Reading a minibinder's interface with a phage head-tail adapter protein

The surface this binder covers is the edge of a strand and the loops beside it, offering aromatic rings, a few aliphatic side chains and exposed backbone groups. It belongs to a phage head-tail adapter protein from Cytophagales, and the sequence may represent just one domain. All structures and binding changes here come from a computational model, and none is measured.

Target sequence: MIDLNNFRYIISIFNILKEKNSVGQEKEVLNHYSDFYCAKYDWSNKEQYEGKNLIESNIKVFRIYYDENINTSYVLKFEDKFYDIKGVKEIGYKDGIEITAQYKSNK

The starting binder, a helical minibinder of 77 residues: SRRRRYRQLLRNMLRMLQRNNRQRVEAIRKLEEAEDDEEEKKKREKEVEQEEGNFKRALAQFIGARRQIRRALAALQ

Here is the predicted structure of the unmutated complex.
């Protein structure tokens, strides 16, 4: 069961496709998979600040309703920034997923 | 209030679903118009598949949220 209290944000999820350009080279392109309403949690808000400083402030955690396809090869966009998906964890029995995403400033 | 927040969430999710449906219908229209060009027809077929998937996932989100909210509101009475 997803907690709907903080369920007020939208993320866009992309998968990566390989396409050939006019000279036959394979290039990776972002293909829009879907948009999701979500809850958002900053990693530094809670437990990580107290014990382990290796978690950078560029980590965000999102919770969405269950989707069977999203994995760490997908890309997440939130507020015009792209994030690498570092982990996907199931919530309950197919109630939702929790996505751990890391912002990469070099885009 | 909690009831007001839930109703606002469902309205917003319905707007997203409606937008996705308009995008799906437009993709189908473009495919129907591409009758004479096999390259464009293939491009439009991929777009229809993408928009149908996007709509299906938005619908699942809305149905899931509506069900969860209905149960939560019933438990308050």
């Amino acid at each position: 069961m997803i907690d709907l209290n903080n369920f007020r944000y939208i993320i866009s999820i992309f998968n990566i496709l390989k396409e050939k350009n006019s000279v036959g080279q394979e290039k990776e392109v972002l293909n829009h998979y879907s948009d999701f309403y979500c809850a958002k949690y900053d990693w530094s808000n809670k437990e990580q600040y107290e014990g382990k400083n290796l978690i950078e402030s560029n980590i965000k955690v999102f919770r969405i309703y269950y989707d069977e396809n999203i994995n760490t090869s997908y890309v997440l966009k939130f507020e015009d920034k792209f994030y690498d998906i570092k982990g996907v964890k199931e919530i309950g029995y197919k109630d939702g997923i929790e996505i751990t995403a890391q912002y990469k400033s070099n885009k | 209030s909690r009831r007001r927040r839930y109703r606002q969430l469902l309205r917003n999710m319905l707007r997203m679903l409606q937008r996705n449906n308009r995008q799906r219908v437009e993709a189908i229209r473009k495919l129907e118009e591409a009758e004479d060009d096999e390259e464009e027809k293939k491009k439009r077929e991929k777009e229809v598949e993408q928009e149908e998937g996007n709509f299906k996932r938005a619908l699942a989100q809305f149905i899931g949220a509506r069900r969860q909210i209905r149960r939560a509101l019933a438990a308050l009475q």

The binder's first helix lies against target L4, F7 and Y37. Its second runs along the target strand from Y33 to Y37 and on to Y65 and the target's N-terminus. Each variant is made from, and compared with, the best design so far, called the working design. Substitutions are discarded unless said to be kept.

Binder L9 rests against target L4, F7 and Y37, while binder R19 makes no lasting contact. Is a variant with L9Q and R19M predicted to bind more or less avidly than the working design?

Result: Far less avidly, and the model finds no reliable pose. A polar amide in a hydrophobic patch is the likelier culprit, although the two substitutions are not separated here.

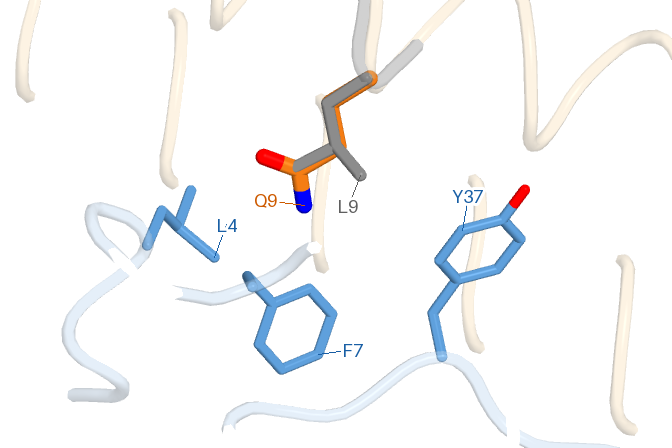
L9Q laid onto the earlier pose near target L4, F7 and Y37, with the old side chain gray, the new one orange and target residues blue. Only one of the repeated predictions is pictured each time, with dashes for its possible hydrogen bonds; a bond that most other predictions lack is treated as absent in the text.

Binder N54, on the second helix, hydrogen-bonds to target S34. Is predicted binding preserved in the N54Q variant?

Result: No, it is greatly reduced, with no dependable pose. Glutamine carries the same amide one carbon farther out, which may spoil the bond to target S34 in this design.

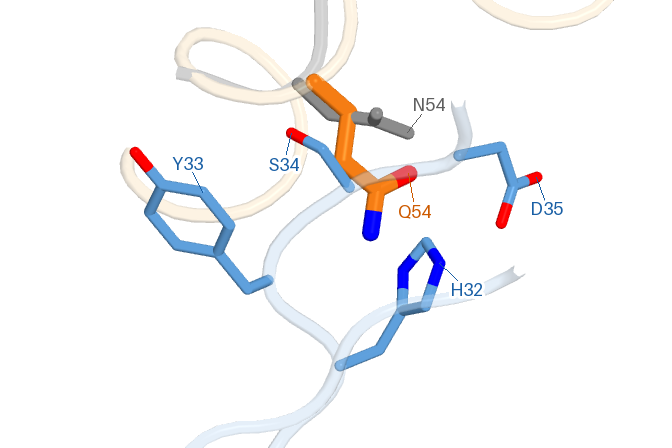
N54Q laid onto the earlier pose near target H32, Y33, S34 and D35.

Binder G64 only grazes target Y65. Would G64S be expected to compromise the binder's hold?

Result: Yes, severely. The serine does lie against target Y65, so the contacts do not explain the loss.

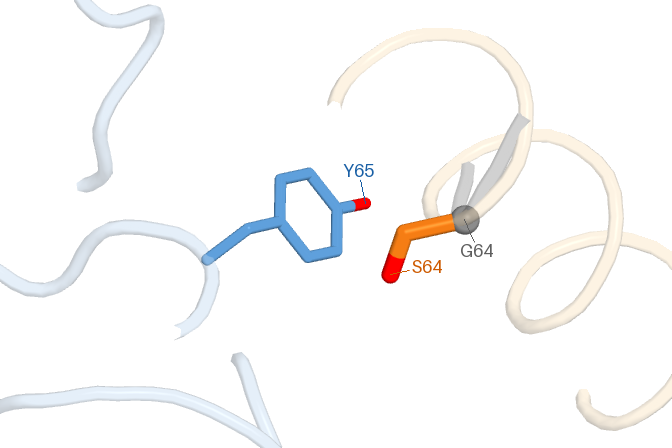
G64S beside target Y65.

Besides binder N54 and its bond to target S34, the second helix carries Q61, which leans on target F36 and hydrogen-bonds to the backbone of target D35 and Y37. Do N54F and Q61I together weaken the modelled interaction?

Result: Yes, greatly, and no convincing pose emerges. Neither new side chain can make the old hydrogen bonds, a plausible cost that cannot be divided between them.

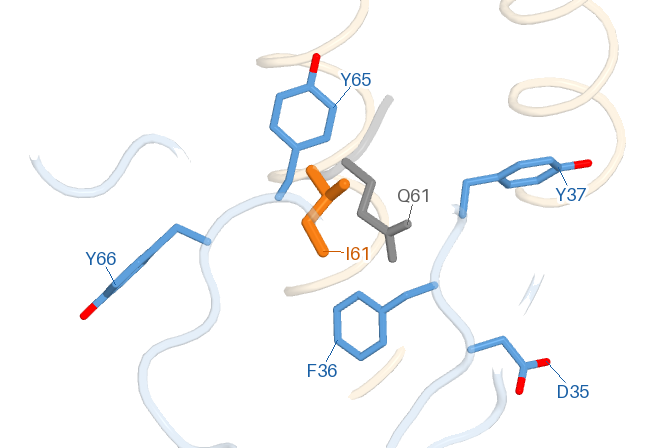
Q61I laid onto the earlier pose near target D35, F36, Y37 and Y65.

Binder L9 sits among target L4, F7 and Y37. If L9K were made, would predicted binding suffer?

Result: Yes, badly, leaving the pose uncertain. Lysine probably brings a charge where it is hard to solvate. Together with the glutamine variant, this suggests that the patch needs a nonpolar partner.

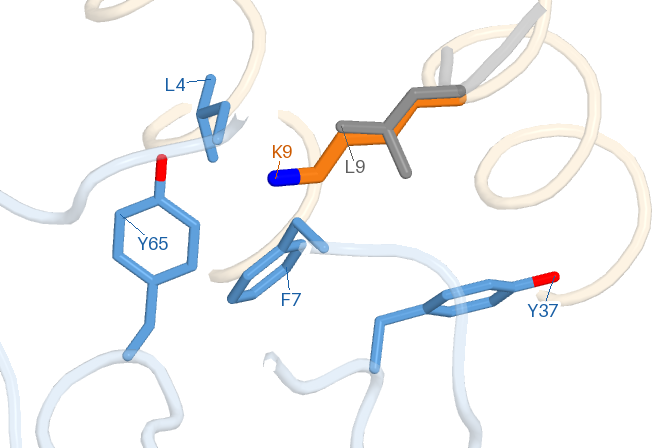
L9K laid onto the earlier pose near target L4, F7, Y37 and Y65.

Binder G64 has no side chain and just brushes target Y65. How would you characterise the computed outcome of G64R?

Result: Improved binding, and G64R is kept in the working design. The arginine lies against target Y65 and hydrogen-bonds to the backbone of target K94 and D95. Serine also touches the ring, so the gain probably comes from reaching the loop beyond it with a group rich in hydrogen-bond donors.

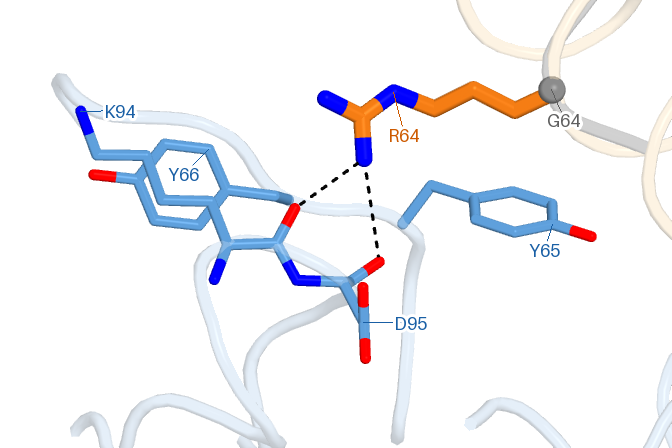
G64R with target Y65, Y66, K94 and D95.

Binder Y6 touches target L4. Binder R57 lies along target Y33 and S34, hydrogen-bonding to S34 and to the backbone of Y33. Is a variant with Y6W and R57Q expected to bind more or less avidly?

Result: Less avidly. The tryptophan stays on target L4 and bonds to target N5, while the glutamine meets target S34 and F36 and bonds to target D67. However, the arginine's bonds are gone, binder N54 loses its bond to target S34, and binder R5 comes near the like charge of target R8. These costs seem to outweigh the new contacts.

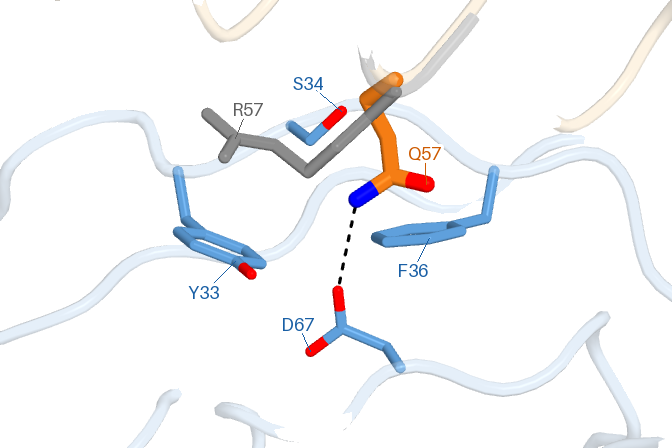
R57Q with target Y33, S34, F36 and D67.

Binder R57 bonds to target Y33 and S34, and binder I69 rests on target L4. Is modelled binding preserved with R57Q and I69P?

Result: No, it falls steeply, and no trustworthy pose is found. Proline lacks the backbone NH that a helix relies on, so distortion may compound the loss of the arginine.

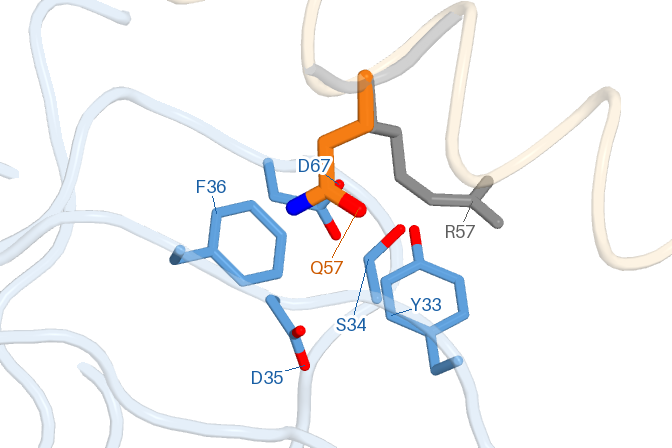
R57Q laid onto the earlier pose near target Y33, S34, F36 and D67.

Binder M16 lies on target Y37, and binder A65 on target Y65. Would M16N with A65L compromise the predicted hold?

Result: Yes, severely, with no settled pose. Asparagine offers an aromatic ring less nonpolar surface, and leucine may crowd a space that fits alanine. Either could be responsible.

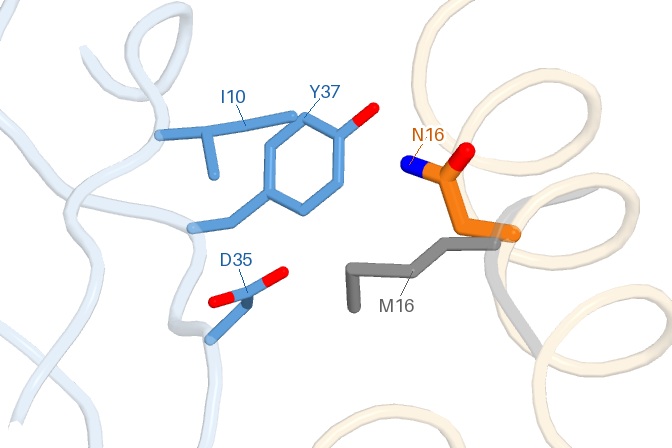
M16N laid onto the earlier pose near target I10, D35 and Y37.

Binder Q61 bonds to the backbone of target D35 and Y37, and binder R64 to that of target K94 and D95. Do Q61Y and R64F weaken the computed interaction?

Result: Yes, greatly, and the binder cannot be placed with confidence. Bulky rings are probably poor replacements for flexible side chains that pair with backbone groups.

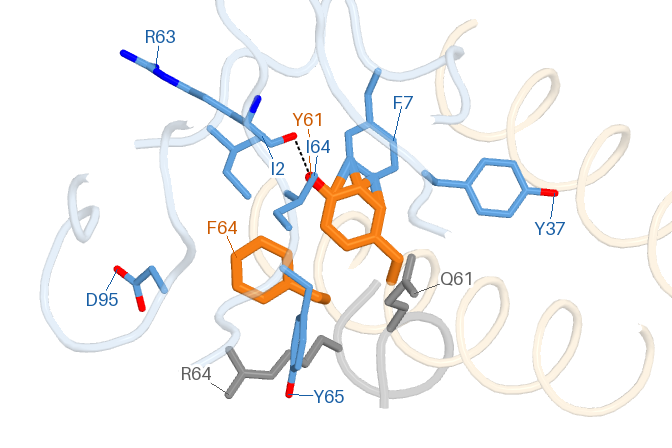
Q61Y and R64F with target residues including F7, Y37, Y65 and D95.

Binder G53 skims target S34, to which binder N54 hydrogen-bonds. If G53T and N54Y were made, would predicted binding suffer?

Result: Yes, heavily, without a reliable pose. Both add bulk close to the target strand, and threonine is a modest helix former, but their effects cannot be told apart.

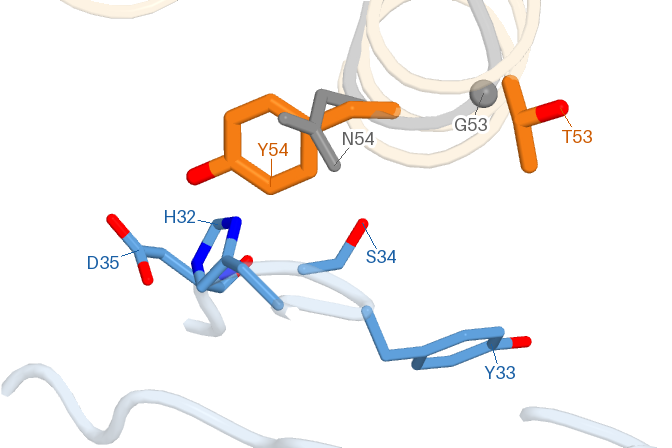
G53T and N54Y laid onto the earlier pose near target H32, Y33, S34 and D35.

Binder Q61 bonds to the backbone of target D35 and Y37, and binder A65 sits against target Y65. What is the expected outcome of Q61G with A65I?

Result: Greatly impaired binding. The glycine makes only glancing contact with target Y65, and the isoleucine meets target L4 and F7. Binder M16 gains contact with target I10, and binder N54 bonds to the backbone of target D35. These additions apparently cannot replace the glutamine's bonds, and glycine may also loosen the helix.

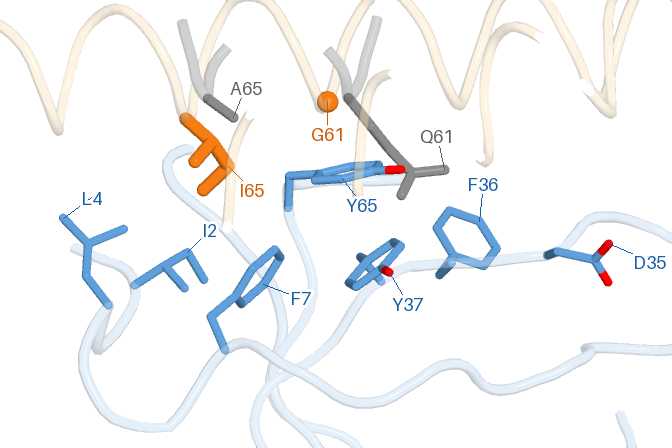
Q61G and A65I with target residues including L4, F7, D35, Y37 and Y65.

Binder R5 now scarcely reaches target N5, while binder R64 spans target Y65, K94 and D95. Is a variant with R5V and R64Y predicted to bind more or less avidly?

Result: Far less avidly, with no dependable pose. Losing the bonds from binder R64 to the loop is the likelier cause, although the valine may contribute.

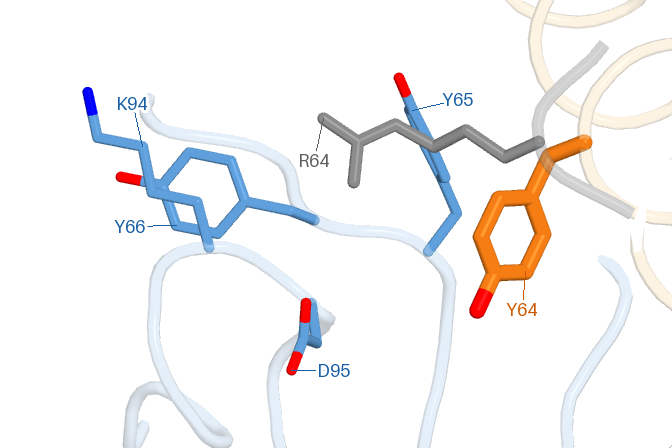
R64Y with target Y65, Y66, K94 and D95.

Binder N54 bonds to target S34, and binder L76 has no persistent target contact. Is modelled binding preserved with N54Q and L76M?

Result: Preserved and improved, and both are kept in the working design alongside G64R. The glutamine hydrogen-bonds to both the side chain and backbone of target H32 and lies against target Y33. The methionine stays clear of the target. N54Q alone lowers predicted binding in the starting design, so context matters. Perhaps binder R64 steadies a pose in which the longer amide reaches target H32, but an indirect effect of L76M cannot be excluded.

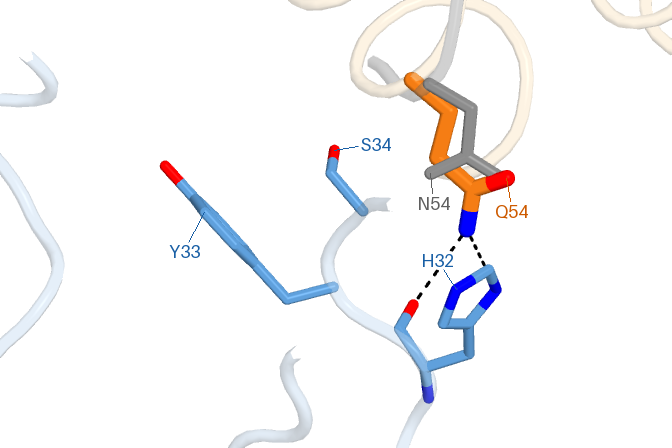
N54Q with target H32, Y33 and S34.

Binder Q61 holds the backbone of target D35 and Y37, and binder R64 that of target K94 and D95. Would Q61K with R64K be expected to compromise the hold?

Result: Yes, severely. The binder takes a different pose, and neither lysine keeps a stable target contact. Positive charge alone seems insufficient, perhaps because lysine lacks both the amide's acceptor and arginine's broad array of donors.

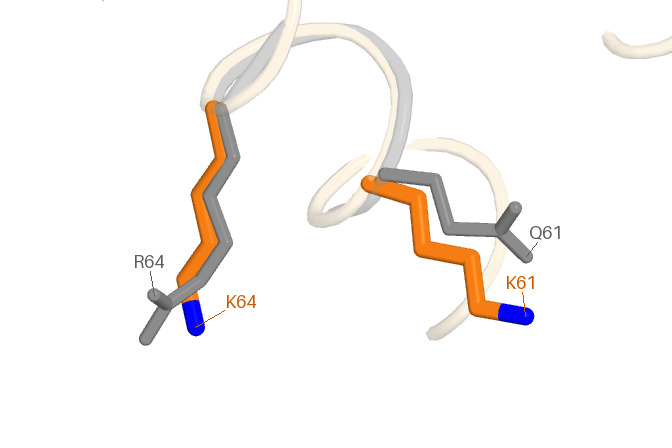
Q61K and R64K, with the old binder laid onto the new pose and no target residue near enough to draw.

Binder R57 both lies along and bonds to target Y33 and S34. Does R57I weaken the predicted interaction?

Result: Yes, greatly, and no convincing pose remains. This lone substitution shows that the position matters. Isoleucine, like the glutamine tried there, probably lacks the reach and donors to reproduce arginine's bonds.

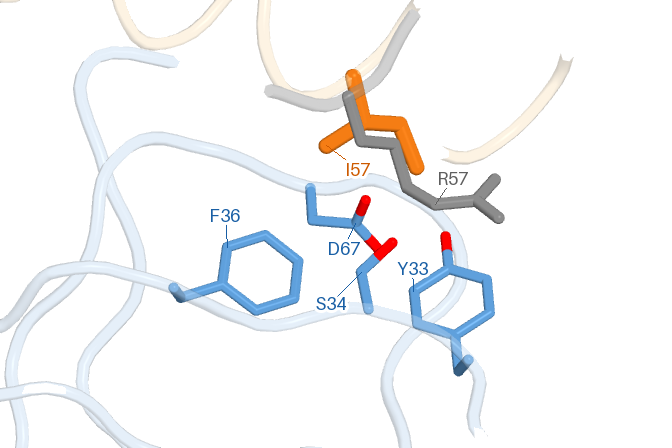
R57I laid onto the earlier pose near target Y33, S34, F36 and D67.

Binder R64 reaches across target Y65 to K94 and D95, and binder I69 touches target L4. If R64Q and I69M were made, would computed binding suffer?

Result: Yes, badly, and the pose is unresolved. Glutamine may be too short to reach the loop, though altered packing at target L4 could share the blame.

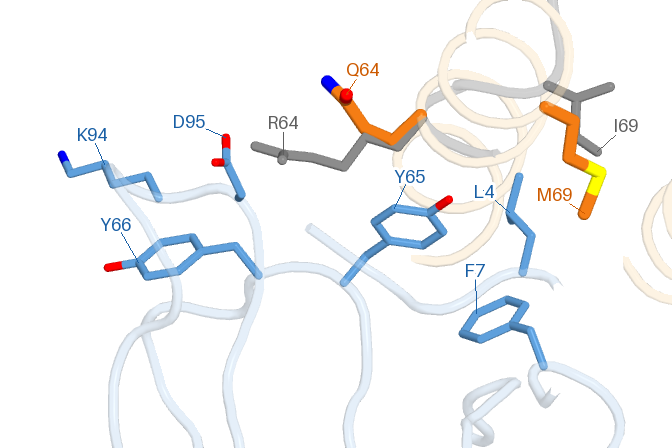
R64Q and I69M laid onto the earlier pose near target L4, Y65, K94 and D95.

Binder Q61 bonds to the target strand. Binder Q68 rests on target M1 and L4 and hydrogen-bonds to target Y65 and the backbone of target I2. How would you characterise the predicted outcome of Q61E with Q68S?

Result: Greatly impaired binding, with no trustworthy pose. Glutamate cannot donate a hydrogen bond to a backbone carbonyl, and serine is probably too short to bridge the partners of binder Q68.

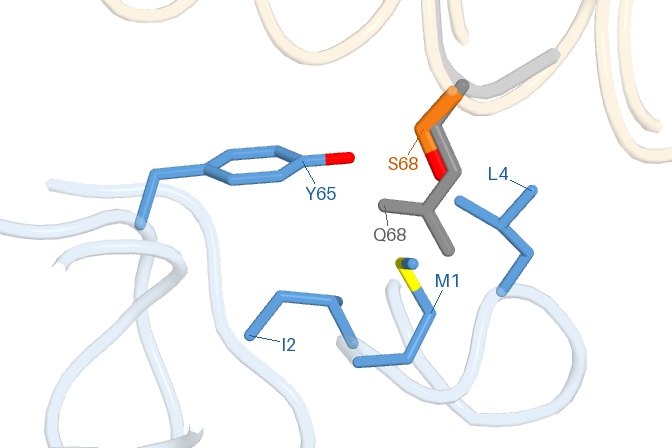
Q68S laid onto the earlier pose near target M1, I2, L4 and Y65.

Binder Q68 links target M1, I2, L4 and Y65, and binder I69 adjoins target L4. Is a variant with Q68M and I69W expected to bind more or less avidly?

Result: Far less avidly. The methionine meets target L4 and Y65 without hydrogen bonds, and the tryptophan hardly reaches target L4. The pose shifts, taking binder M13 off target F7 and binder A65 off target Y65, and breaking a bond from binder Q54 to target H32. Lost polar anchoring and added bulk may both contribute.

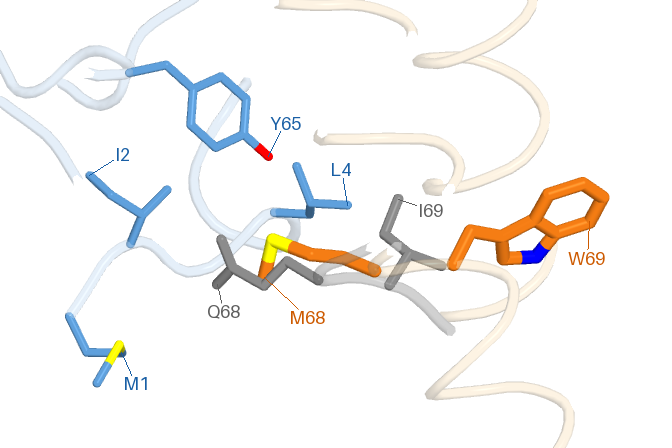
Q68M and I69W with target M1, I2, L4 and Y65.

The best design overall carries N54Q, G64R and L76M. It has a confidently modelled interface and is predicted to bind far better than the start.

Final sequence: SRRRRYRQLLRNMLRMLQRNNRQRVEAIRKLEEAEDDEEEKKKREKEVEQEEGQFKRALAQFIRARRQIRRALAAMQ

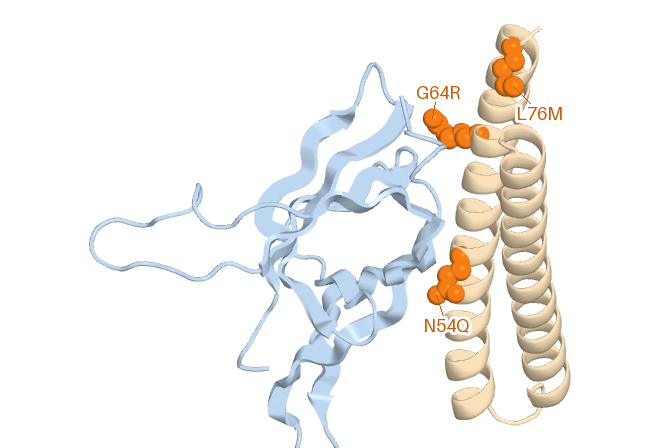
The whole final complex, with the target pale blue, the binder pale orange and side chains that differ from the start as orange spheres.

For this target, the predictions favor a nonpolar face on the binder's first helix, with Y6, L9, M13 and M16 covering target L4, F7 and Y37. On the second helix they favor long polar side chains that bond to exposed backbone: R57 for target Y33, Q61 for target D35 and Y37, R64 for target K94 and D95, and Q68 for target I2. Binder Q50 and Q54 reach target H32, though the latter is favored only alongside R64 and M76. Binder A65 and I69 supply compact packing against target Y65 and L4, respectively.

The clearest evidence comes from single substitutions, which support leucine at binder position 9 and arginine at binder positions 57 and 64. Binder Q61, A65, Q68 and I69 change only in pairs, so their individual roles are less certain. The predictions argue against charge in the hydrophobic patch, extra bulk or proline in tightly fitted helical positions, and trading backbone hydrogen bonds for nonpolar contact.